# Fitting a minibinder to the basic face of a CHAD domain

A phenylalanine stands out among the arginines and lysines lining this helical site on a CHAD domain-containing protein from Bacteroidota. The binder has 87 residues and lays its acidic third helix along that positive surface.

Target sequence: MKAIPLPEIKKELKTLSTQEIEALCLRLARFKKENKELLTYLLFESHNESGYIETVKQYMDDEFDLINTDSYFYIRKSVRKILRNVKKFIRYSQKKETEVELLIYFCGKLKDFKPSINRSTQLFNMYNRQIALAKKTIDKLHEDLQYDYNLMLQEL

Starting binder: MELTDEEKEERVKIAIEKLKELLEIVKNNPDDIELAQKVVAYLRALVDQIPKSILPYKELLEAIEKVDEVVDQQEDEEFEKEREEEQ

Backbone model:
């Protein structure tokens, strides 16, 4: 079964009452945990973006502290899981600044991590891909923000 | 019914050949993250059934790490695409 294109969905949504739209939103929230999390961000957290960013940074602090360091295999697995969750949290926000802030913070945690990521090709590659992604996103920001974020990148 | 050491080694060789085939399938389908995730899940289940003392366990782990790297790269590329569409 194929999904209807967004323009057609939008057209149908315009025919619905407020109560019908509320019911659809609640159904979507019940359907998947991520839909509920996105709605939580939009309704309760989007008005305090800096607070949201700090919450995700705290998540990273806590999770990096719990990583099993017995082997680079376990470290990579844990770090990749953290990155997947951070990217999920980034996607709940539409703000490019949030993406840049959180990617830079992730890269800083990874760069300072012990044992050194330089001893693992996979972790080093993961780190460099996030640096490159952050740089691309910085280039799309308003010019006055680019300078500050590029300075932060240079220190990584 | 216990397997002989030779039968265990043959099963590991077959598993390694299957891993290499699955890696090529993942590499040839760079936009199919669901396929890549299923392959990784299968590979992890396979490794869990092989005692670490069986040669060539290290080669098997290295093959899995290569698939993991491909999957990681595909996931990062998908994130970038999704962010551009959301803009």
């Amino acid at each position: 079964m194929k999904a209807i294109p967004l323009p057609e969905i939008k057209k149908e949504l315009k025919t619905l009452s407020t109560q019908e739209i509320e019911a659809l939103c609640l159904r979507l929230a019940r359907f998947k945990k991520e839909n509920k999390e996105l709605l939580t961000y939009l309704l309760f957290e989007s008005h305090n973006e800096s607070g949201y960013i700090e919450t995700v940074k705290q998540y990273m602090d806590d999770e990096f502290d719990l990583i099993n360091t017995d082997s680079y295999f376990y470290i990579r697995k844990s770090v990749r899981k953290i990155l997947r969750n951070v990217k999920k949290f980034i996607r709940y926000s539409q703000k490019k600044e949030t993406e840049v802030e959180l990617l830079i913070y992730f890269c800083g945690k990874l760069k300072d991590f012990k044992p050194s990521i330089n001893r693992s090709t996979q972790l080093f590659n993961m780190y460099n891909r996030q640096i490159a992604l952050a740089k691309k996103t910085i280039d799309k920001l308003h010019e006055d923000l680019q300078y500050d974020y590029n300075l932060m990148l240079q220190e990584l | 019914m216990e397997l002989t050491d030779e039968e265990k080694e043959e099963r590991v060789k077959i598993a390694i050949e299957k891993l290499k085939e699955l890696l090529e399938i993942v590499k040839n389908n760079p936009d199919d993250i669901e396929l890549a995730q299923k392959v990784v899940a299968y590979l992890r289940a396979l490794v869990d059934q092989i005692p670490k003392s069986i040669l060539p366990y290290k080669e098997l782990l290295e093959a899995i790490e290569k698939v993991d790297e491909v999957v990681d790269q595909q996931e990062d590329e998908e994130f970038e695409k999704e962010r551009e569409e959301e803009q």

All structures and binding outcomes here are computed predictions, with no experimental measurement behind them. Each mutant is built from and compared with the template, meaning the best design so far. Mutated positions always belong to the binder.

## Leucine in place of Val40, aspartate in place of Arg44

In helix 2, Val40 has no steady partner, while Arg44 sits near the target's Arg76 and Lys77. Predicted affinity is higher, and this mutant becomes the template. Leu40 rests against target Arg80, Asp44 meets Lys77, and binder Val47 and Ile64 reach target Phe73. Relief of charge repulsion and added packing could both contribute.

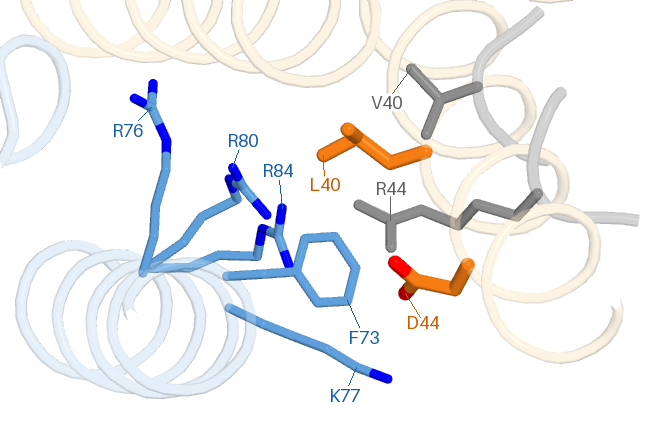
Leucine in place of Val40 and aspartate in place of Arg44, with old side chains gray, new ones orange, and target residues including Arg76, Lys77 and Arg80 blue. These views use one predicted model apiece and draw its polar contacts as dashes; only those that persist from model to model count as bonds in the text.

## Aspartate in place of both Ser53 and Glu84

Ser53 lies in a loop without lasting target contact, and Glu84 in helix 3 grazes target Lys140. The mutant scores below the template. Neither aspartate finds a new partner, and binder Ile64 leaves target Phe73, but the contacts offer no clear explanation.

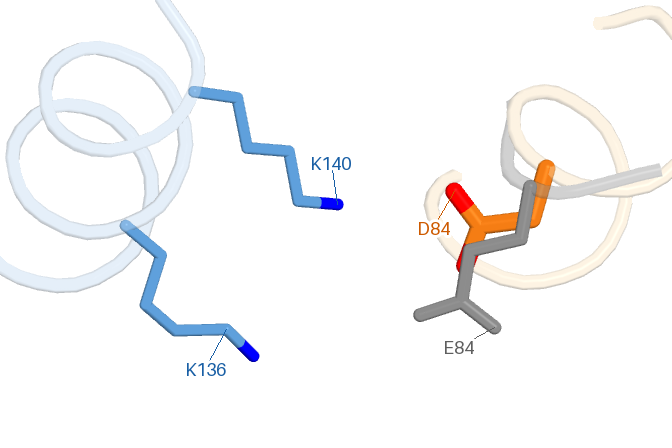
Aspartate in place of Glu84, near target Lys136 and Lys140.

## Phenylalanine in place of Asp44, isoleucine in place of Glu86

Asp44 touches target Lys77; Glu86, at the end of helix 3, forms a salt bridge with target Arg91 and a hydrogen bond with Gln94. Predicted affinity is much lower. Phe44 lies against target Phe73 and Lys77, while Ile86 keeps only packing with Gln94. Extra hydrophobic contact apparently cannot repay the loss of two negative charges.

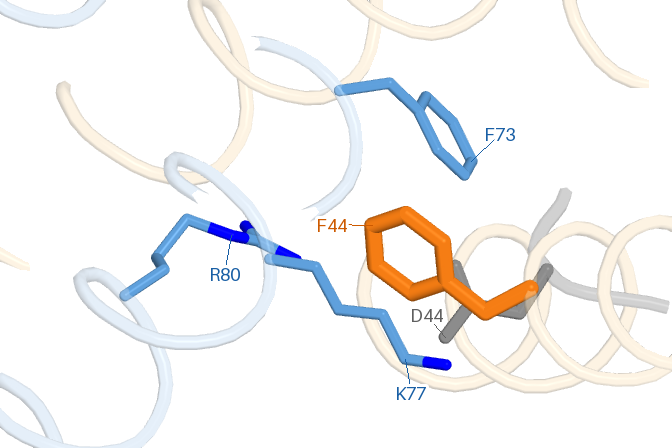
Phenylalanine in place of Asp44, beside target Phe73, Lys77 and Arg80.

## Tyrosine in place of Glu82, leucine in place of Arg83

These helix 3 residues form salt bridges with target Arg91 and Glu99, respectively. By the score, the mutant is inferior. Tyr82 hydrogen-bonds to target Gln94 and the Arg91 backbone, and Leu83 touches Glu99. Both bridges vanish, as does that of binder Glu86, which probably outweighs the gains.

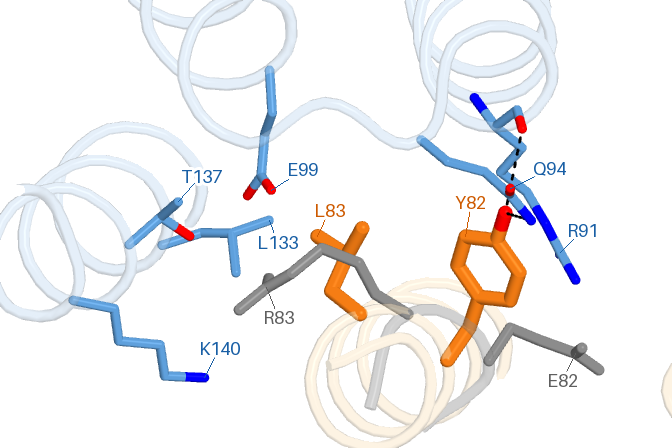
Tyrosine in place of Glu82 and leucine in place of Arg83, with target Arg91, Gln94 and Glu99.

## Alanine in place of Glu75, lysine in place of Glu86

Glu75, in helix 3, pairs with target Arg84, and Glu86 with Arg91. This mutant scores far below the template and cannot be placed reliably on the target. Removing one negative charge and reversing another likely weakens the attraction.

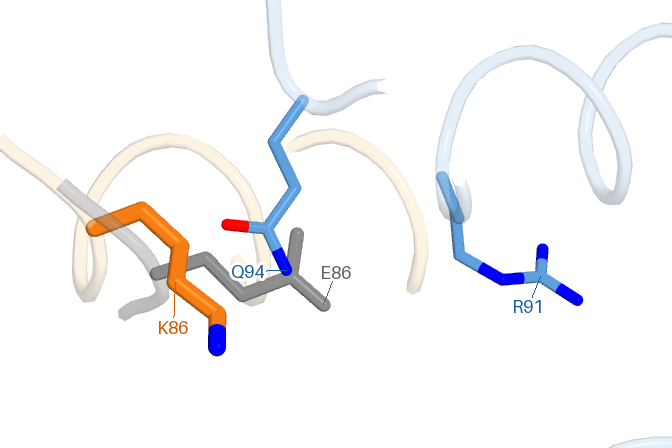
Lysine in place of Glu86, with target Arg91 and Gln94.

## Glutamate in place of Asp68, aspartate in place of Gln73

In helix 3, Asp68 touches target Arg76 and bridges to Arg80, while Gln73 leans on target Arg129. The result is superior by the score, so both mutations join the template. Glu68 now pairs with Arg76 and Asp73 with Arg129; binder Asp44 and Asp72 also gain salt bridges. Longer reach and an added charge plausibly suit this arginine cluster, though their effects cannot be separated.

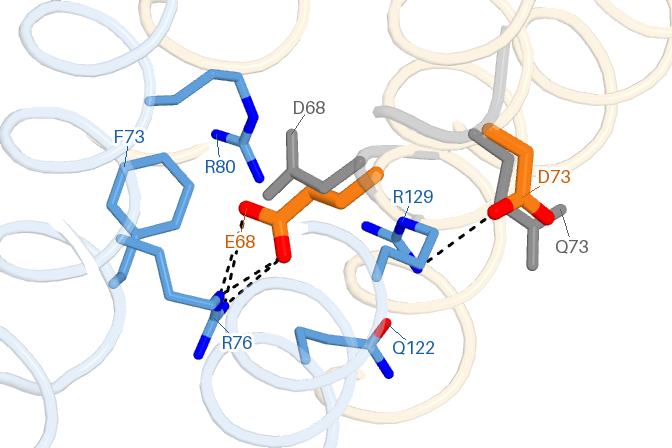
Glutamate in place of Asp68 and aspartate in place of Gln73, among target Arg76, Arg80 and Arg129.

## Asparagine in place of both Gln37 and Glu68, glutamine in place of Phe79

Gln37 in helix 2 brushes target Arg84, and Glu68 pairs with Arg76. Phe79, in helix 3, nestles among target Lys87, Ile90, Arg91, Glu99 and Leu133. Predicted affinity is far lower. The binder shifts, Asn68 meets target Arg80 and Arg84, and Gln79 retains only Arg91. Losing both aromatic packing and a charge is the likely cause.

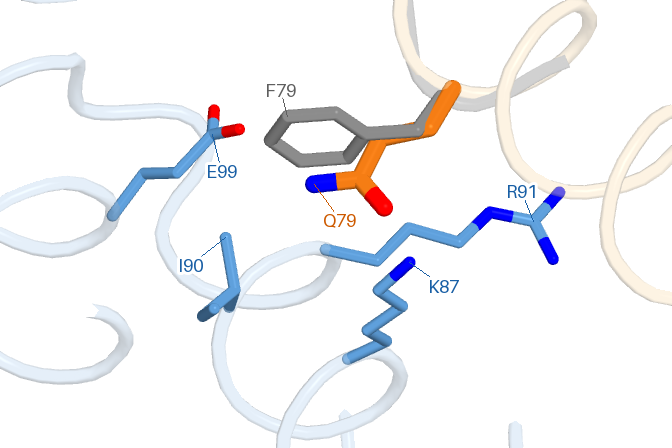
Glutamine in place of Phe79, with target Lys87, Ile90, Arg91 and Glu99.

## Aspartate in place of Glu69, alanine in place of Glu75

Glu69 bridges from helix 3 to target Arg129, and Glu75 to Arg84. The pair scores below the template. Asp69 keeps Arg129 and adds Arg76, but Ala75 has no steady contact, and binder Asp72 loses its bridge to Arg129. The missing acid at 75 looks the likelier culprit, although it is not tested alone.

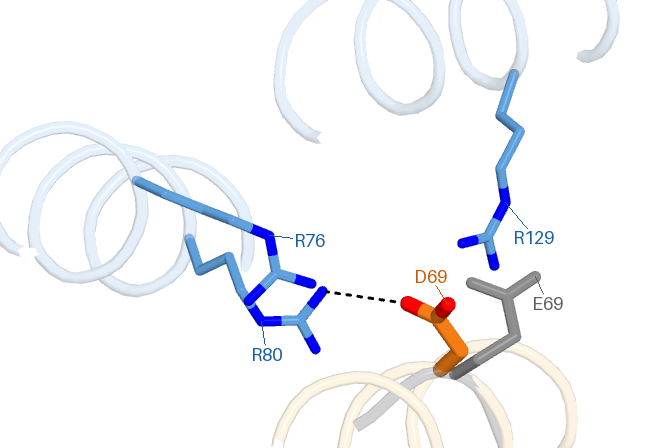
Aspartate in place of Glu69, near target Arg76, Arg80 and Arg129.

## Lysine in place of Asp72, methionine in place of Phe79

Asp72, midway along helix 3, bridges target Arg80 and Arg129; Phe79 covers the patch around target Ile90 and Leu133. The mutant is far inferior by the score, with no dependable binding geometry. Lysine would presumably be repelled between the arginines, and methionine may fit less snugly than a ring.

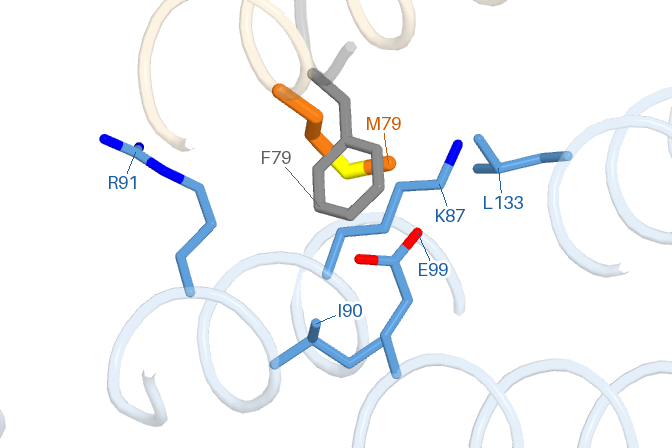
Methionine in place of Phe79, with target Ile90, Arg91 and Leu133.

## Tryptophan in place of Asp44, tyrosine in place of Ile64, glutamate in place of Phe79

Asp44 and helix 3's Ile64 both touch target Phe73, Asp44 also pairs with target Lys77, and Phe79 occupies its usual patch. Predicted affinity is much lower, and the binder's placement is uncertain. A carboxylate beside target Ile90, Leu133 and Glu99 is probably costly, and the bulky aromatics may add crowding.

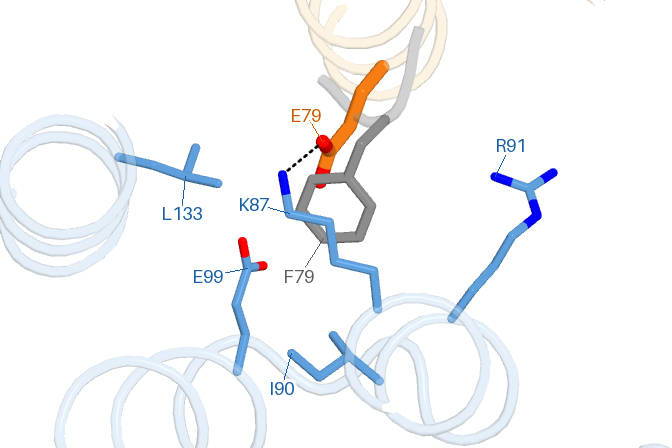
Glutamate in place of Phe79, with target Ile90, Glu99 and Leu133.

## Lysine in place of Glu24, glutamate in place of Asp48, aspartate in place of Glu69

Glu24 in helix 1 has no regular target partner, Asp48 in helix 2 skims target Tyr74, and Glu69 pairs with Arg129. This combination scores above the template and replaces it. Lys24 and Glu48 make little or no contact, while Asp69 keeps Arg129 and hydrogen-bonds to target Asn125. Binder Glu65 gains packing with target Arg76 and a hydrogen bond to Ser120. Better seating of helix 3 may outweigh the bridges lost by binder Asp44 and Asp72, but no single mutation can take the credit.

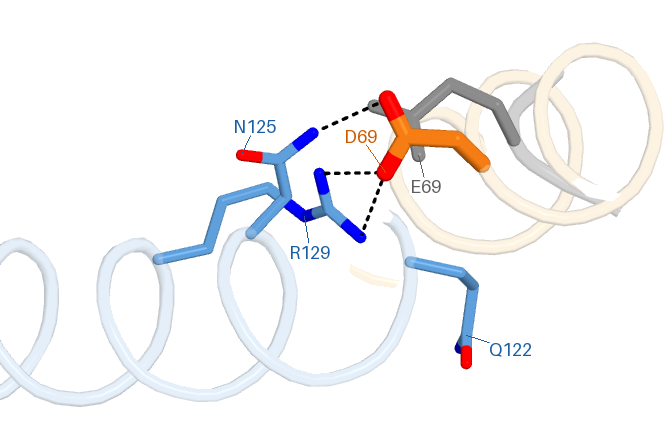
Aspartate in place of Glu69, beside target Gln122, Asn125 and Arg129.

## Aspartate in place of both Glu65 and Glu84

Glu65, early in helix 3, bridges to target Arg76 and hydrogen-bonds to Ser120 and the backbone of Thr121 and Gln122. Glu84 only brushes target Lys140. By the score, this mutant is greatly inferior. Asp84 gains a bridge to Lys140, and Asp65 pairs with target Arg76 and Arg80 but loses the hydrogen bonds, probably because it is too short.

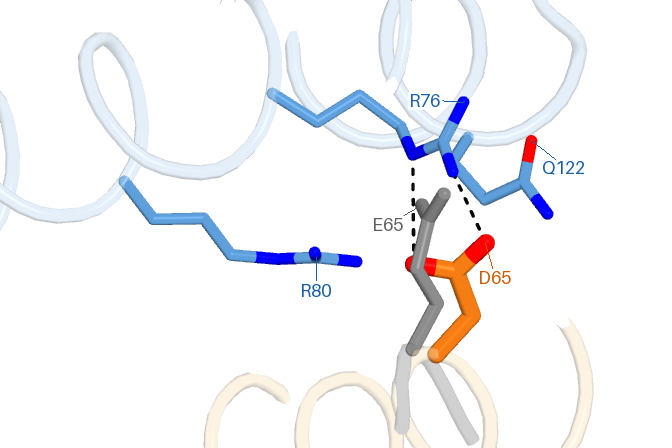
Aspartate in place of Glu65, with target Arg76, Arg80 and Gln122.

## Tyrosine in place of Gln37, isoleucine in place of Glu82

Gln37 lightly touches target Arg84, and Glu82 pairs with Arg91. The mutant scores far below the template. Both new side chains make only glancing contact, and binder Glu65 loses target Ser120. The broken salt bridge plausibly contributes, though tyrosine may share the blame.

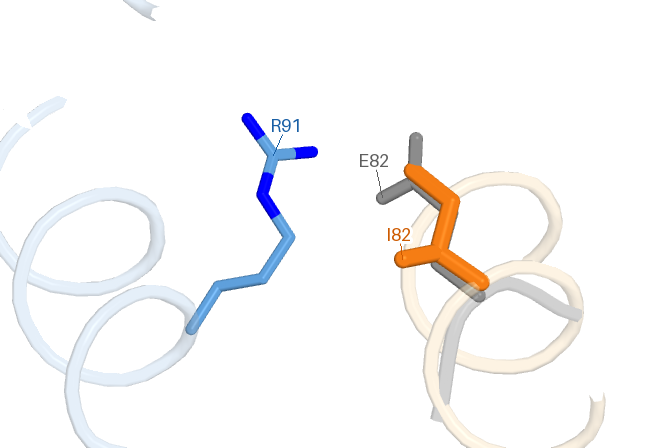
Isoleucine in place of Glu82, beside target Arg91.

## Aspartate in place of Glu65, leucine in place of Glu82

Glu65 holds target Arg76 and the stretch from Ser120 to Gln122, while Glu82 holds Arg91. Predicted affinity is lower. In a shifted pose, Asp65 bridges target Arg76 and Arg80 and touches Gln122, while Leu82 has no steady partner. Lost polar contacts at both ends of the interface likely explain the drop.

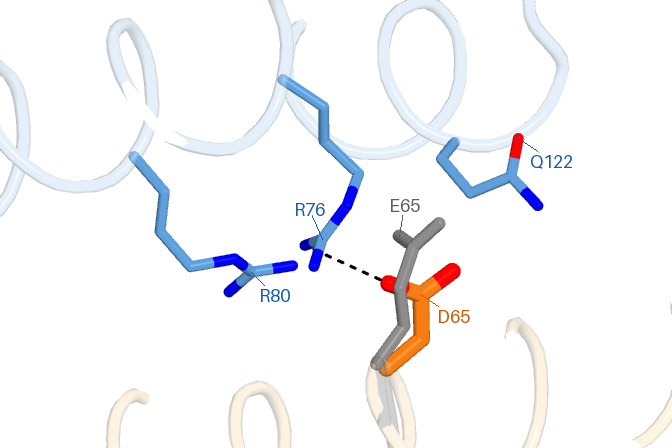
Aspartate in place of Glu65, near target Arg76, Arg80 and Gln122.

## Glutamate in place of Asp5, aspartate in place of Glu65

Asp5 in helix 1 makes no lasting target contact, and Glu65 has the network just described. The mutant is far inferior by the score. Glu5 finds no partner, the binder shifts, and Asp65 again trades its hydrogen bonds for a bridge to target Arg80. This points most directly to length mattering at position 65.

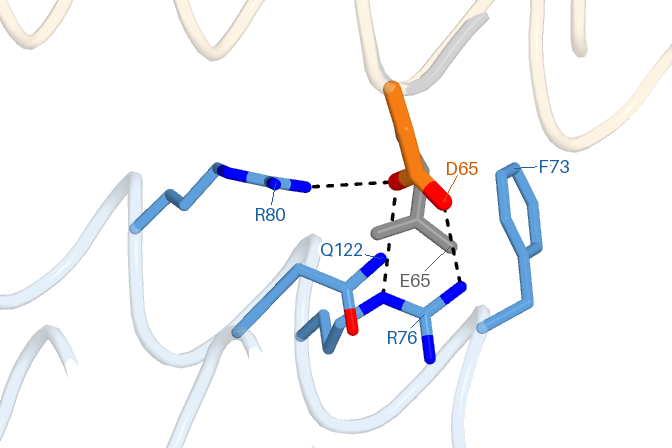
Aspartate in place of Glu65, with target Phe73, Arg76, Arg80 and Gln122.

## What this target wants

The best design scores far above the start. It carries the mutations to Lys24, Leu40, Asp44, Glu48, Glu68, Asp69 and Asp73.

Final binder: MELTDEEKEERVKIAIEKLKELLKIVKNNPDDIELAQKVLAYLDALVEQIPKSILPYKELLEAIEKVEDVVDDQEDEEFEKEREEEQ

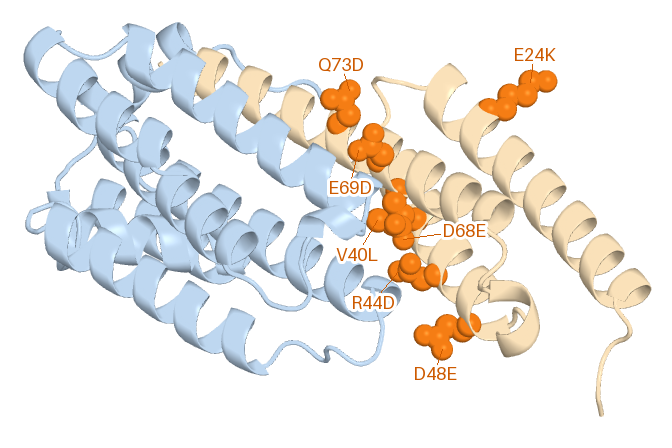
The final complex, with the target pale blue, the binder pale orange and mutated side chains as orange spheres.

The predictions favor an acidic third helix matched to the target's positive charges. Binder Glu68 meets target Arg76, Asp72 meets Arg80, and Asp69, Asp73 and Asp76 surround Arg129. Farther along, binder Glu75 meets target Arg84, Glu80 meets Lys136, and Glu82 and Glu86 share Arg91. Position 65 appears to need glutamate's reach, whereas 69 accepts aspartate.

Among these acids, the favored binder keeps aromatic Phe79 against target Ile90 and Leu133, and positive Arg83 opposite target Glu99. Helix 2 supplies nonpolar Leu40 and Val47, with a small acid at 44.

The predictions argue against positive charges facing the target's arginines, shortening Glu65, replacing Phe79, or trading salt bridges for hydrophobic side chains. Because every mutant combines mutations, each of these preferences remains an inference.